# Side-chain replacements in a nanobody against the phosphatase PhoE

The nanobody covered a patch of helices and adjoining loops on PhoE, a broad specificity phosphatase from Williamsia sterculiae. This surface was largely nonpolar, with several acidic residues around it. All structures and outcomes described here come from computational prediction of the interface, and none was measured.

Target sequence: MALTLVVVGPTVGDMRVISAARTGPNPALRFGAVHDGIDQRGRADCSRLRASWTPDGHAGRVLCGPETSVVQTAAELGFAAETVPGLRTLDLGDWSDRRPDELEPAVLGSWFADPDATPHRGESVRDFVERLQGLSLPAEVATIVVAKPVAQALRLLADGGDPTGFFAVEVQPLQVLTLDVTS

Starting nanobody: QVQLQESGGGSVQAGGSLTLSCAASGYTTNSLFRGWFRQAPGKENEGVAAIFGGEDITTYADSVKGRFTISRDNAKDTVYLRMNSLKPEDTAIYYCASLGLSPTGRKSRYYWGQGTQVTVSS

Backbone model:
């Protein structure tokens, strides 16, 4: 199944998706970590990744999500990226400033098991995946820089998965994915 | 294709200890949610403990905090629930649940074990 972001040009090709750099040693300890700035190791990782590219690599238009770690990642990689609200991460509502260990096991389990659950009064996993699936990006965009959950959803969609598979998709900080938008 | 096998249930006196195990076959990732749930006669299913993420973040129901410990051994694809200071109200069928990958790696599904009985006598 192809990544179904709406392609506005007559020709489609591979799109490079780069997840945000590290924001701390244990970003999973707090739900809102993606909104933090990237840490010193995250910046060093960006420099190392950037140094591995050819001098003219990454020609083309670059878009990014609006989160602090995402915008900083794009800048550290040397992109003049445009922010796109539709590339924003999963809206976790009331959980945005909480730690997962503050929640009951059953509440977390239901959230992981049911892509329609909104225990946080935010965006369900299903709505999140469908928002990204329906996003219209210009055909000349070659690279996007996004939060980890966005990269997970895009990889899921490119692999033909459905929202029930979202949490099983693994994406590391500053991972570079090449996704086929036509297949 | 993921199968879960619980073991370690049984009968103990109040104040005793048991350790439950949940071995998975076909499971391929260490980051997925794994949890223990229980159902006592006439009661609804309740969450007991969960472990998730690459850093093994844990969470517990208030009724078991300080007495139960969830852990996992990724080399064996096994999750454990160590239960200390057991009380009669801990009597229930305990089920493990795990998020697992399909054989093709394209989809995830929640899988449940068949359950193991824990009985705590006063």
């Amino acid at each position: 199944m192809a990544l179904t972001l709406v392609v506005v040009g007559p020709t489609v090709g591979d799109m490079r998706v780069i997840s945000a750099a590290r924001t701390g040693p244990n970003p999973a300890l707090r739900f809102g970590a993606v909104h933090d700035g990237i840490d010193q190791r995250g910046r060093a990782d960006c420099s190392r990744l950037r140094a591995s590219w050819t001098p003219d690599g990454h020609a083309g238009r670059v878009l990014c999500g609006p989160e602090t770690s995402v915008v900083q990642t794009a800048a550290e990689l040397g992109f003049a990226a445009e922010t796109v609200p539709g590339l924003r991460t999963l809206d976790l509502g009331d959980w945005s400033d909480r730690r997962p260990d503050e929640l009951e096991p059953a509440v977390l389990g239901s959230w992981f098991a049911d892509p329609d659950a909104t225990p946080h009064r935010g965006e369900s996993v299903r709505d999140f995946v469908e928002r990204l699936q329906g996003l219209s990006l210009p055909a000349e965009v070659a690279t996007i820089v996004v939060a980890k959950p966005v990269a997970q959803a895009l990889r899921l969609l490119a692999d033909g998965g459905d929202p029930t598979g979202f949490f099983a998709v693994e994406v590391q900080p500053l991972q570079v994915l090449t996704l086929d938008v036509t297949s | 294709q993921v199968q879960l096998q619980e073991s370690g249930g049984g009968s103990v006196q109040a104040g005793g200890s048991l350790t439950l195990s949940c071995a998975a076959s076909g499971y391929t990732t260490n980051s997925l949610f794994r949890g223990w749930f229980r159902q006592a006669p006439g009661k609804e299913n309740e969450g007991v403990a969960a472990i998730f993420g690459g850093e093994d973040i844990t969470t517990y129901a208030d009724s078991v905090k300080g007495r139960f410990t969830i852990s996992r051994d990724n080399a064996k694809d096994t999750v454990y629930l160590r239960m200390n200071s057991l009380k009669p109200e801990d009597t229930a069928i305990y089920y493990c649940a795990s998020l697992g990958l399909s054989p093709t790696g394209r989809k995830s599904r929640y899988y449940w074990g068949q359950g193991t009985q824990v009985t705590v006598s006063s």

Residues are numbered sequentially along each chain, without an antibody numbering scheme. At the start, the binder's Phe33 and Phe52 lay against the target's Leu108 and Phe112, and its Ser31 formed a hydrogen bond with the target's Glu170. Every replacement was made in the binder, and each variant was compared with the reference, the best design up to that point.

## 1. Ser108Lys

After Ser108Lys, the binder was predicted to bind more loosely. This CDR3 serine had only grazed the target's Thr164, Gly165 and Ala168. Lysine lay near the target's Ala113 and Asp114 instead, but formed no salt bridge that might have repaid the cost of confining a long, charged side chain. The starting design remained the reference.

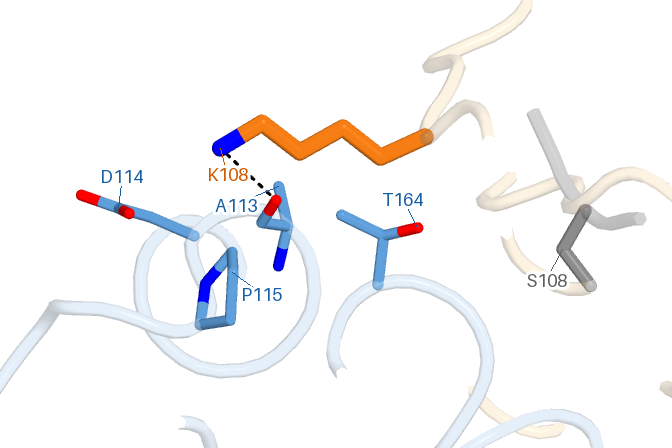
Ser108Lys near the target's Ala113, Asp114 and Thr164, with the old binder laid onto the new pose, the old side chain gray, the new one orange and target residues blue. The close-ups each come from a single predicted structure, whose polar contacts are dashed; only those that persist from model to model count as bonds in the text.

## 2. Leu99Glu

With Leu99Glu in CDR3, the modelled complex was less stable. Leucine had made no consistent contact, whereas glutamate rested against the target's Phe112. A carboxylate beside an aromatic ring gives up water without gaining a charged partner, which may explain why the added contact did not help. Leucine was kept.

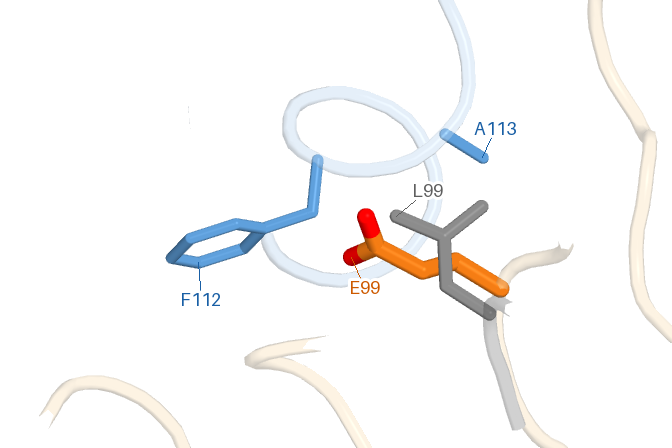
Leu99Glu beside the target's Phe112 and Ala113, with the old binder laid onto the new pose.

## 3. Ile57Phe

Under Ile57Phe, the predicted interface became neither stronger nor weaker. The CDR2 isoleucine had touched the target's Ala28, and the phenylalanine ring met the neighboring Leu29 instead. One nonpolar contact apparently substituted for another, and the reference stayed as it was.

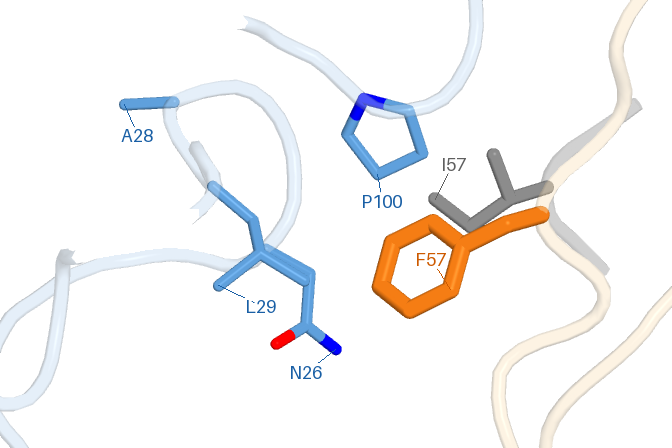
Ile57Phe with the target's Ala28, Leu29 and Pro100.

## 4. Thr59His

Thr59His was a large downgrade to predicted binding. In CDR2, threonine had nestled among the target's Asp101, Pro105 and Leu108 while forming a hydrogen bond to the backbone of its Leu103. The histidine variant could not be placed reliably on the target, so its contacts were unknown. The ring may have been too bulky for this niche, and it was not retained.

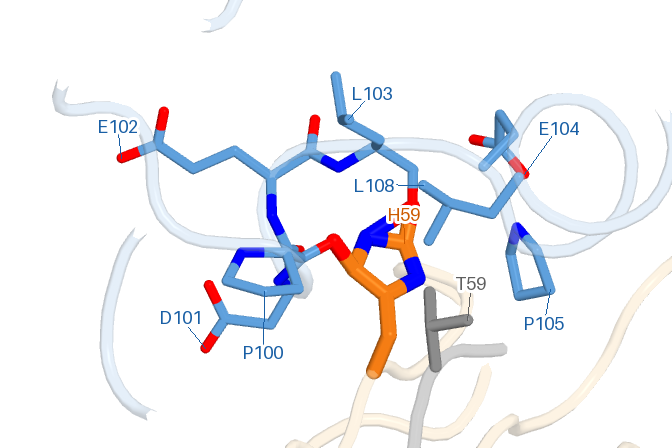
Thr59His with the target's Asp101, Leu103, Pro105 and Leu108.

## 5. Tyr110Trp

After Tyr110Trp, the binder was expected to bind more tightly. The CDR3 tyrosine had leaned on the target's Ala113, and tryptophan covered both Ala113 and Gly109. Such small residues leave a flat helix face that can accommodate a broad ring, although this did not establish that the extra coverage caused the gain. The variant became the reference.

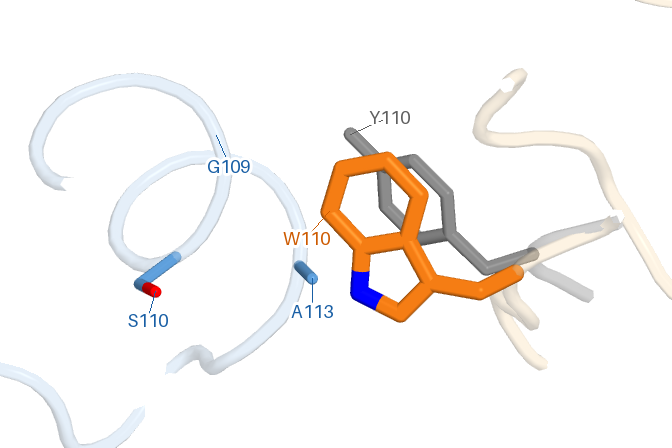
Tyr110Trp over the target's Gly109, Ser110 and Ala113, with the old binder laid onto the new pose.

## 6. Thr59Ser + Leu99Tyr

Once the binder acquired Thr59Ser + Leu99Tyr, the computed complex was far less stable. Serine preserved the hydrogen bond to the target's Leu103 backbone but lost threonine's packing with Asp101, Pro105 and Leu108. The binder's Leu99 had by now settled against the target's Phe112 and Ala113, and tyrosine touched the same residues.

The missing threonine methyl group was a plausible cause, but crowding by tyrosine could not be excluded. Neither replacement was carried forward.

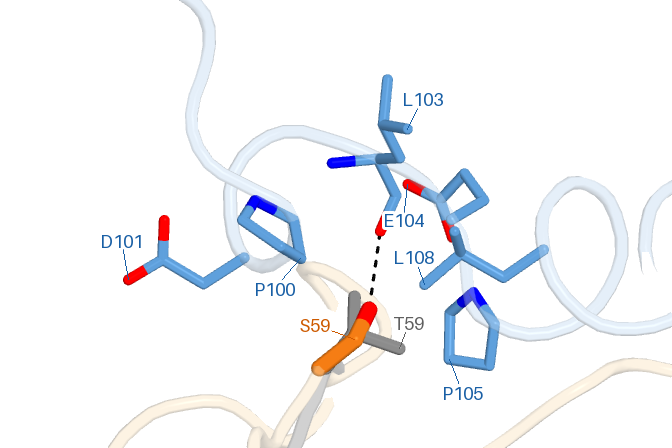
Thr59Ser with the target's Asp101, Leu103, Pro105 and Leu108.

## 7. Phe33Tyr + Ser108Lys

Under Phe33Tyr + Ser108Lys, the modelled interface became weaker. In CDR1, tyrosine kept phenylalanine's contacts with the target's Gly109 and Phe112 but left Leu108 for Pro105, forming a hydrogen bond to its backbone. In this reference the binder's Ser108 bonded to the backbone of the target's Thr164, and lysine bonded to the backbones of both Thr164 and Phe112.

The new hydrogen bonds may have done little more than replace bonds to water. The loss could not be assigned to either replacement, and both were dropped.

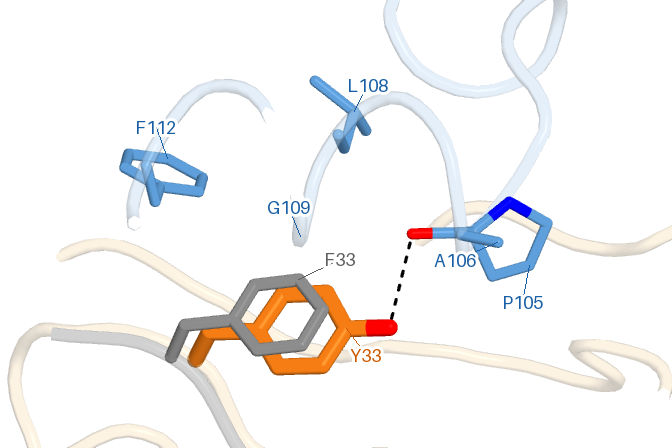
Phe33Tyr among the target's Pro105, Leu108, Gly109 and Phe112.

## 8. Leu99Pro

Leu99Pro was a neutral replacement for predicted binding. Proline met the target's Phe112 and Ala113 just as leucine had. Set beside the glutamate result, this suggested that the position accepted nonpolar side chains of differing shape more readily than a negative charge. The reference kept leucine.

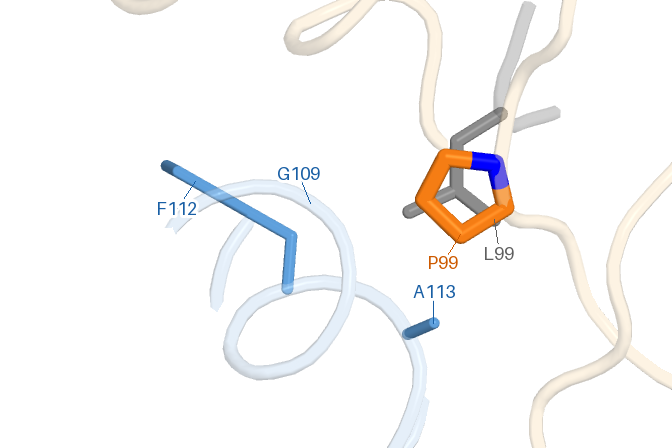
Leu99Pro beside the target's Gly109, Phe112 and Ala113.

## 9. Trp110Thr

After Trp110Thr, the binder was predicted to bind about as before. Threonine gave up the target's Gly109 and only brushed Ala113, and the binder's Leu99 also lost Ala113. Elsewhere, the binder's Thr59 gained a hydrogen bond to the target's Asp101 backbone, and its Lys107 reached the target's Asp162.

Those gains may have compensated. In any case, a large ring was not essential here, and coverage alone could not explain tryptophan's advantage over tyrosine. Tryptophan stayed in the reference.

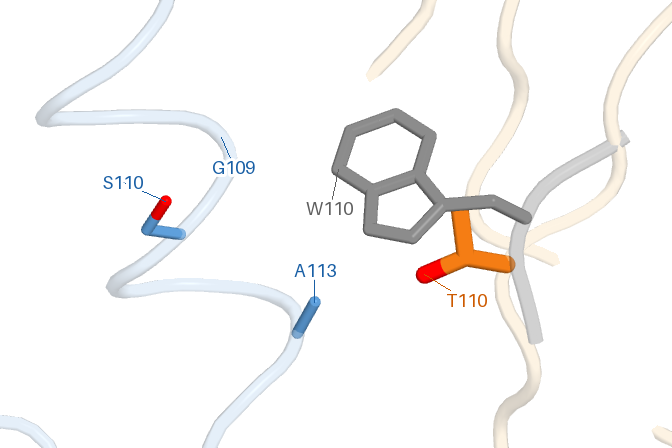
Trp110Thr over the target's Gly109, Ser110 and Ala113.

## 10. Thr59Leu

With Thr59Leu, the predicted complex was much less stable. Leucine touched the target's Pro100, Pro105 and Leu108, but lost Asp101 and had no hydroxyl to offer the Leu103 backbone. The binder's Phe33, Ala50 and Leu99 also lost packing contacts, despite a new salt bridge from its Lys107 to the target's Asp162.

Together with the histidine and serine variants, this suggested a niche suited to threonine's compact combination of hydroxyl and methyl groups. Threonine was kept.

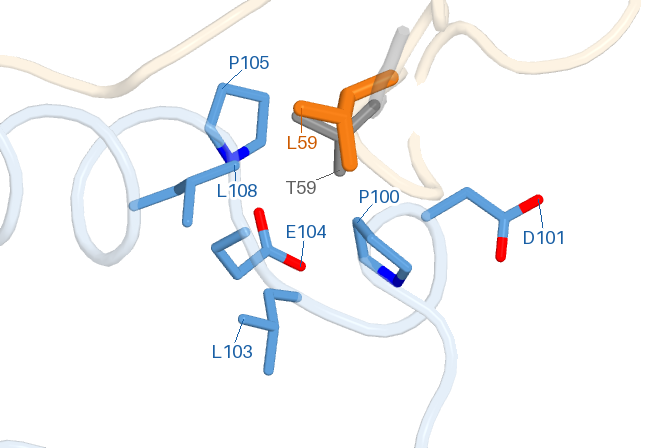
Thr59Leu with the target's Pro100, Leu103, Pro105 and Leu108.

## 11. Leu32Val

Under Leu32Val, the computed interface became stronger. The CDR1 leucine had lain against the target's Phe167 and Ala168, while valine touched only Phe167. The contacts did not explain the gain, though a shorter side chain may have let the loop sit more comfortably against the helix. This variant became the reference.

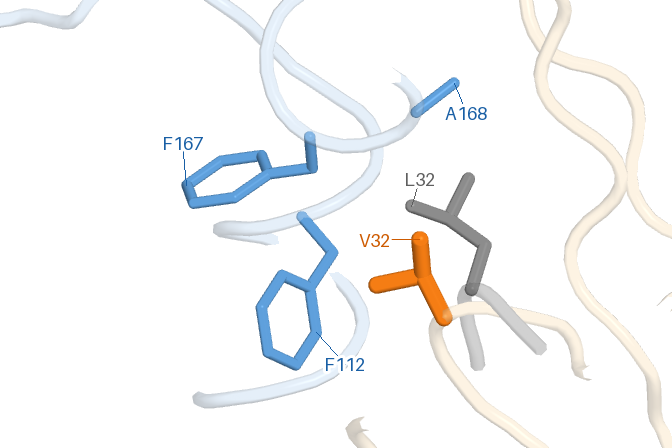
Leu32Val near the target's Phe112, Phe167 and Ala168.

## 12. Asn30Val + Gly54Arg

Asn30Val + Gly54Arg was an upgrade to predicted binding. Neither original residue had held a lasting contact. Valine in CDR1 now rested on the target's Ala168, and arginine in CDR2 formed a salt bridge with its Glu170. The binder's Pro103 also gained a backbone-to-backbone hydrogen bond with the target's Asp162, while the binder's Ala50 left the target's Pro105.

Each new side chain suited its partner, nonpolar against nonpolar and positive against negative, but their contributions were not separated. Both entered the reference.

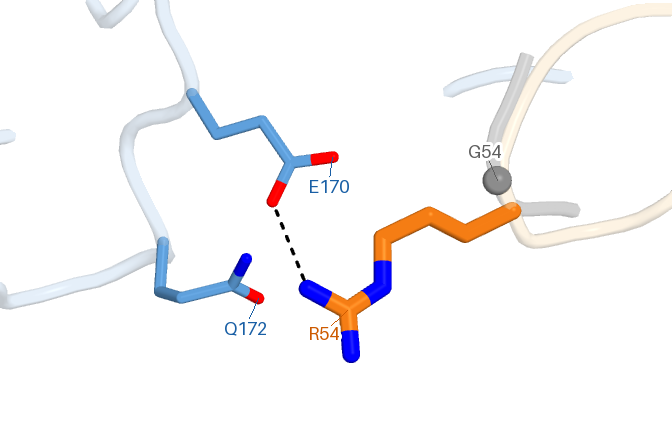
Gly54Arg with the target's Glu170 and Gln172.

## 13. Ser108Lys

After Ser108Lys on this reference, the binder was expected to bind much as before. Serine had no stable contact here, whereas lysine lay against the target's Ala113 and Thr164 and formed a hydrogen bond to the Ala113 backbone. The binder's Val32 gained the target's Ala168, and the backbone bond to the target's Asp162 shifted from the binder's Pro103 to Thr104.

The new contacts may have just covered the cost of confining lysine, unlike in the first variant. Serine was kept.

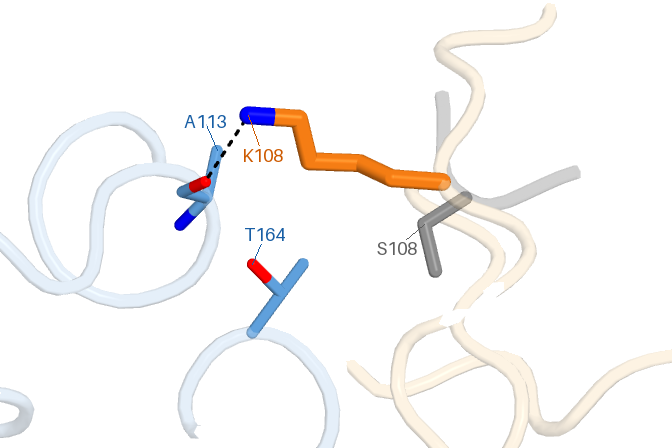
Ser108Lys between the target's Ala113 and Thr164.

## 14. Val32Leu + Glu55Asp

When the binder acquired Val32Leu + Glu55Asp, the modelled complex was less stable. Valine had only skimmed the target's Phe112, Phe167 and Ala168 in this reference, and leucine pressed against the latter two. In CDR2, glutamate and aspartate alike made only glancing contact with the target's Ala28.

The binder's Ala50 regained the target's Pro105, but its Pro103 lost the bond to the target's Asp162. The earlier preference for valine pointed toward position 32, although this pair could not settle the matter. Neither replacement was kept.

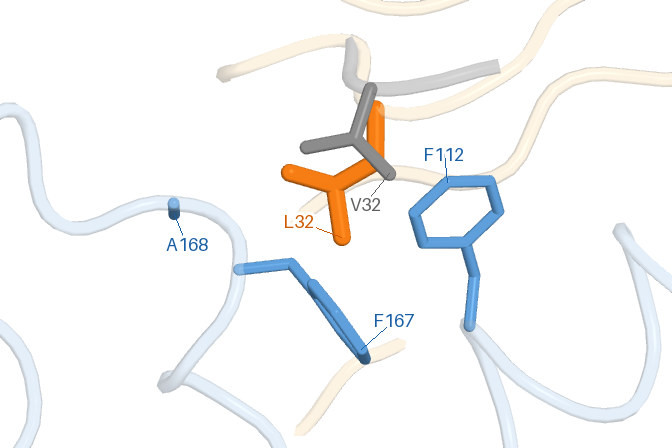
Val32Leu near the target's Phe112, Phe167 and Ala168.

## 15. Leu101Tyr + Ser108Lys

Under Leu101Tyr + Ser108Lys, the predicted interface became far weaker. In CDR3, leucine had lain against the target's Phe167. Tyrosine moved to Gly165 and Ala168 and formed a hydrogen bond to the Thr164 backbone. Lysine again met the target's Ala113 and Thr164, bonding to the backbones of Phe112 and Ala113.

The binder's Ala50 regained its contact, but its Val30 and Pro103 lost the target's Ala168 and Asp162, respectively. Lysine alone had been neutral on this reference, so the larger, more polar tyrosine was the likelier cause, by itself or in combination. The reference was unchanged.

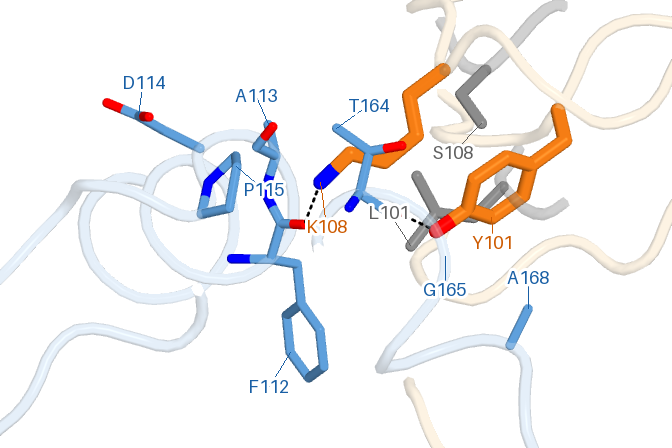
Leu101Tyr + Ser108Lys with the target's Phe112, Ala113, Thr164, Gly165 and Ala168.

## 16. Val32Leu

Val32Leu alone was a downgrade to computed binding. Leucine again replaced valine's light touch with firmer contact against the target's Phe167 and Ala168. The binder's Ala50 and Leu101 gained contacts too, yet its Pro103 again lost the backbone bond to the target's Asp162.

Leucine therefore lowered the prediction without Glu55Asp. Valine had been favored even before that backbone bond appeared, so overall fit seemed a better explanation than the bond alone. Valine stayed.

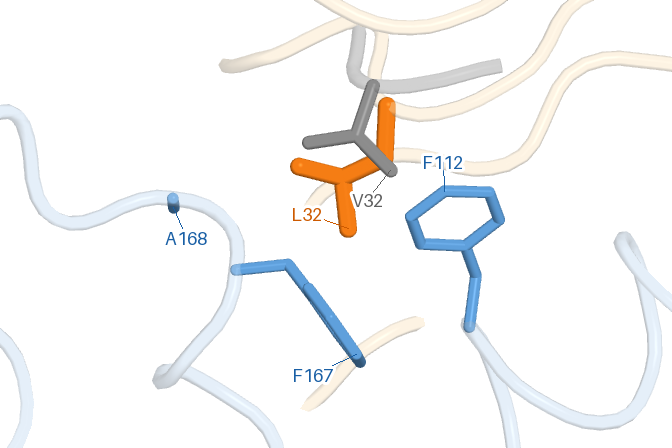
Val32Leu with the target's Phe112, Phe167 and Ala168.

## 17. Thr58Ile

After Thr58Ile, the binder was predicted to bind more loosely. Both side chains at this CDR2 position scarcely reached the target's Asp101, so direct contact did not explain the loss. Elsewhere, the binder's Val32 gained the target's Phe112, and its Glu55 met the target's Ala28 and formed a salt bridge with Lys148. However, the binder's Phe33 came away from the target's Leu108 and Phe112, which may have outweighed those gains. Threonine was kept.

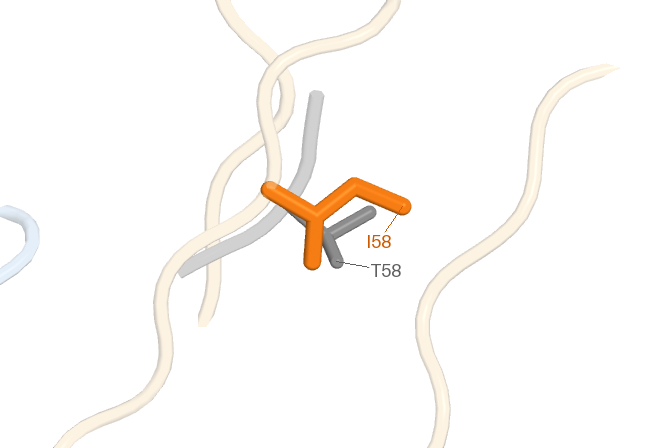
Thr58Ile, with no target residue close enough to be drawn.

## The resulting design and the target's preferences

The best design was variant 12, carrying Asn30Val + Leu32Val + Gly54Arg + Tyr110Trp. It was predicted to bind far better than the starting nanobody, and its interface was modelled with confidence.

Final nanobody: QVQLQESGGGSVQAGGSLTLSCAASGYTTVSVFRGWFRQAPGKENEGVAAIFGREDITTYADSVKGRFTISRDNAKDTVYLRMNSLKPEDTAIYYCASLGLSPTGRKSRWYWGQGTQVTVSS

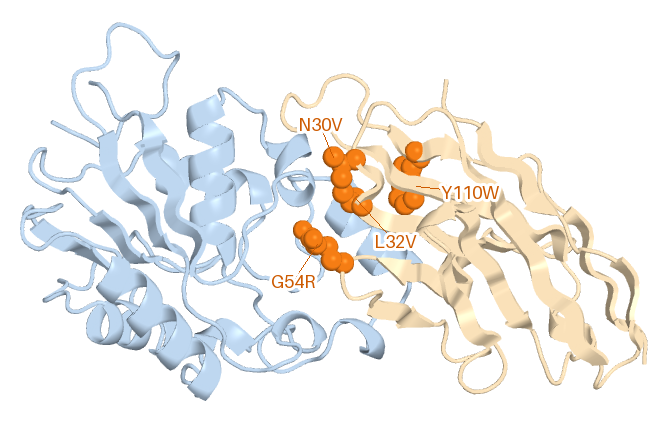
The whole final complex, with the target pale blue, the binder pale orange and the side chains that differ from the start as orange spheres.

The predictions favored a nonpolar center, with the binder's Phe33 and Phe52 against the target's Leu108 and Phe112, and its Leu101 against the target's Phe167. The clearest preference was for threonine at binder position 59, which combined close packing with a hydrogen bond to the target's Leu103 backbone. Valine was preferred to leucine at position 32. The binder's Val30 and Arg54 were favored as a pair, facing the target's Ala168 and Glu170.

Other binder positions allowed more choice: isoleucine or phenylalanine at 57, leucine or proline at 99, and tryptophan or threonine at 110. The predictions argued against histidine or leucine at 59, glutamate at 99 and isoleucine at 58, and lysine at 108 never helped. Tyrosine at 33, 99 or 101 appeared only in pairs that fared worse. Overall, the predictions favored side chains that fitted without disturbing the nonpolar center over those that merely added contacts.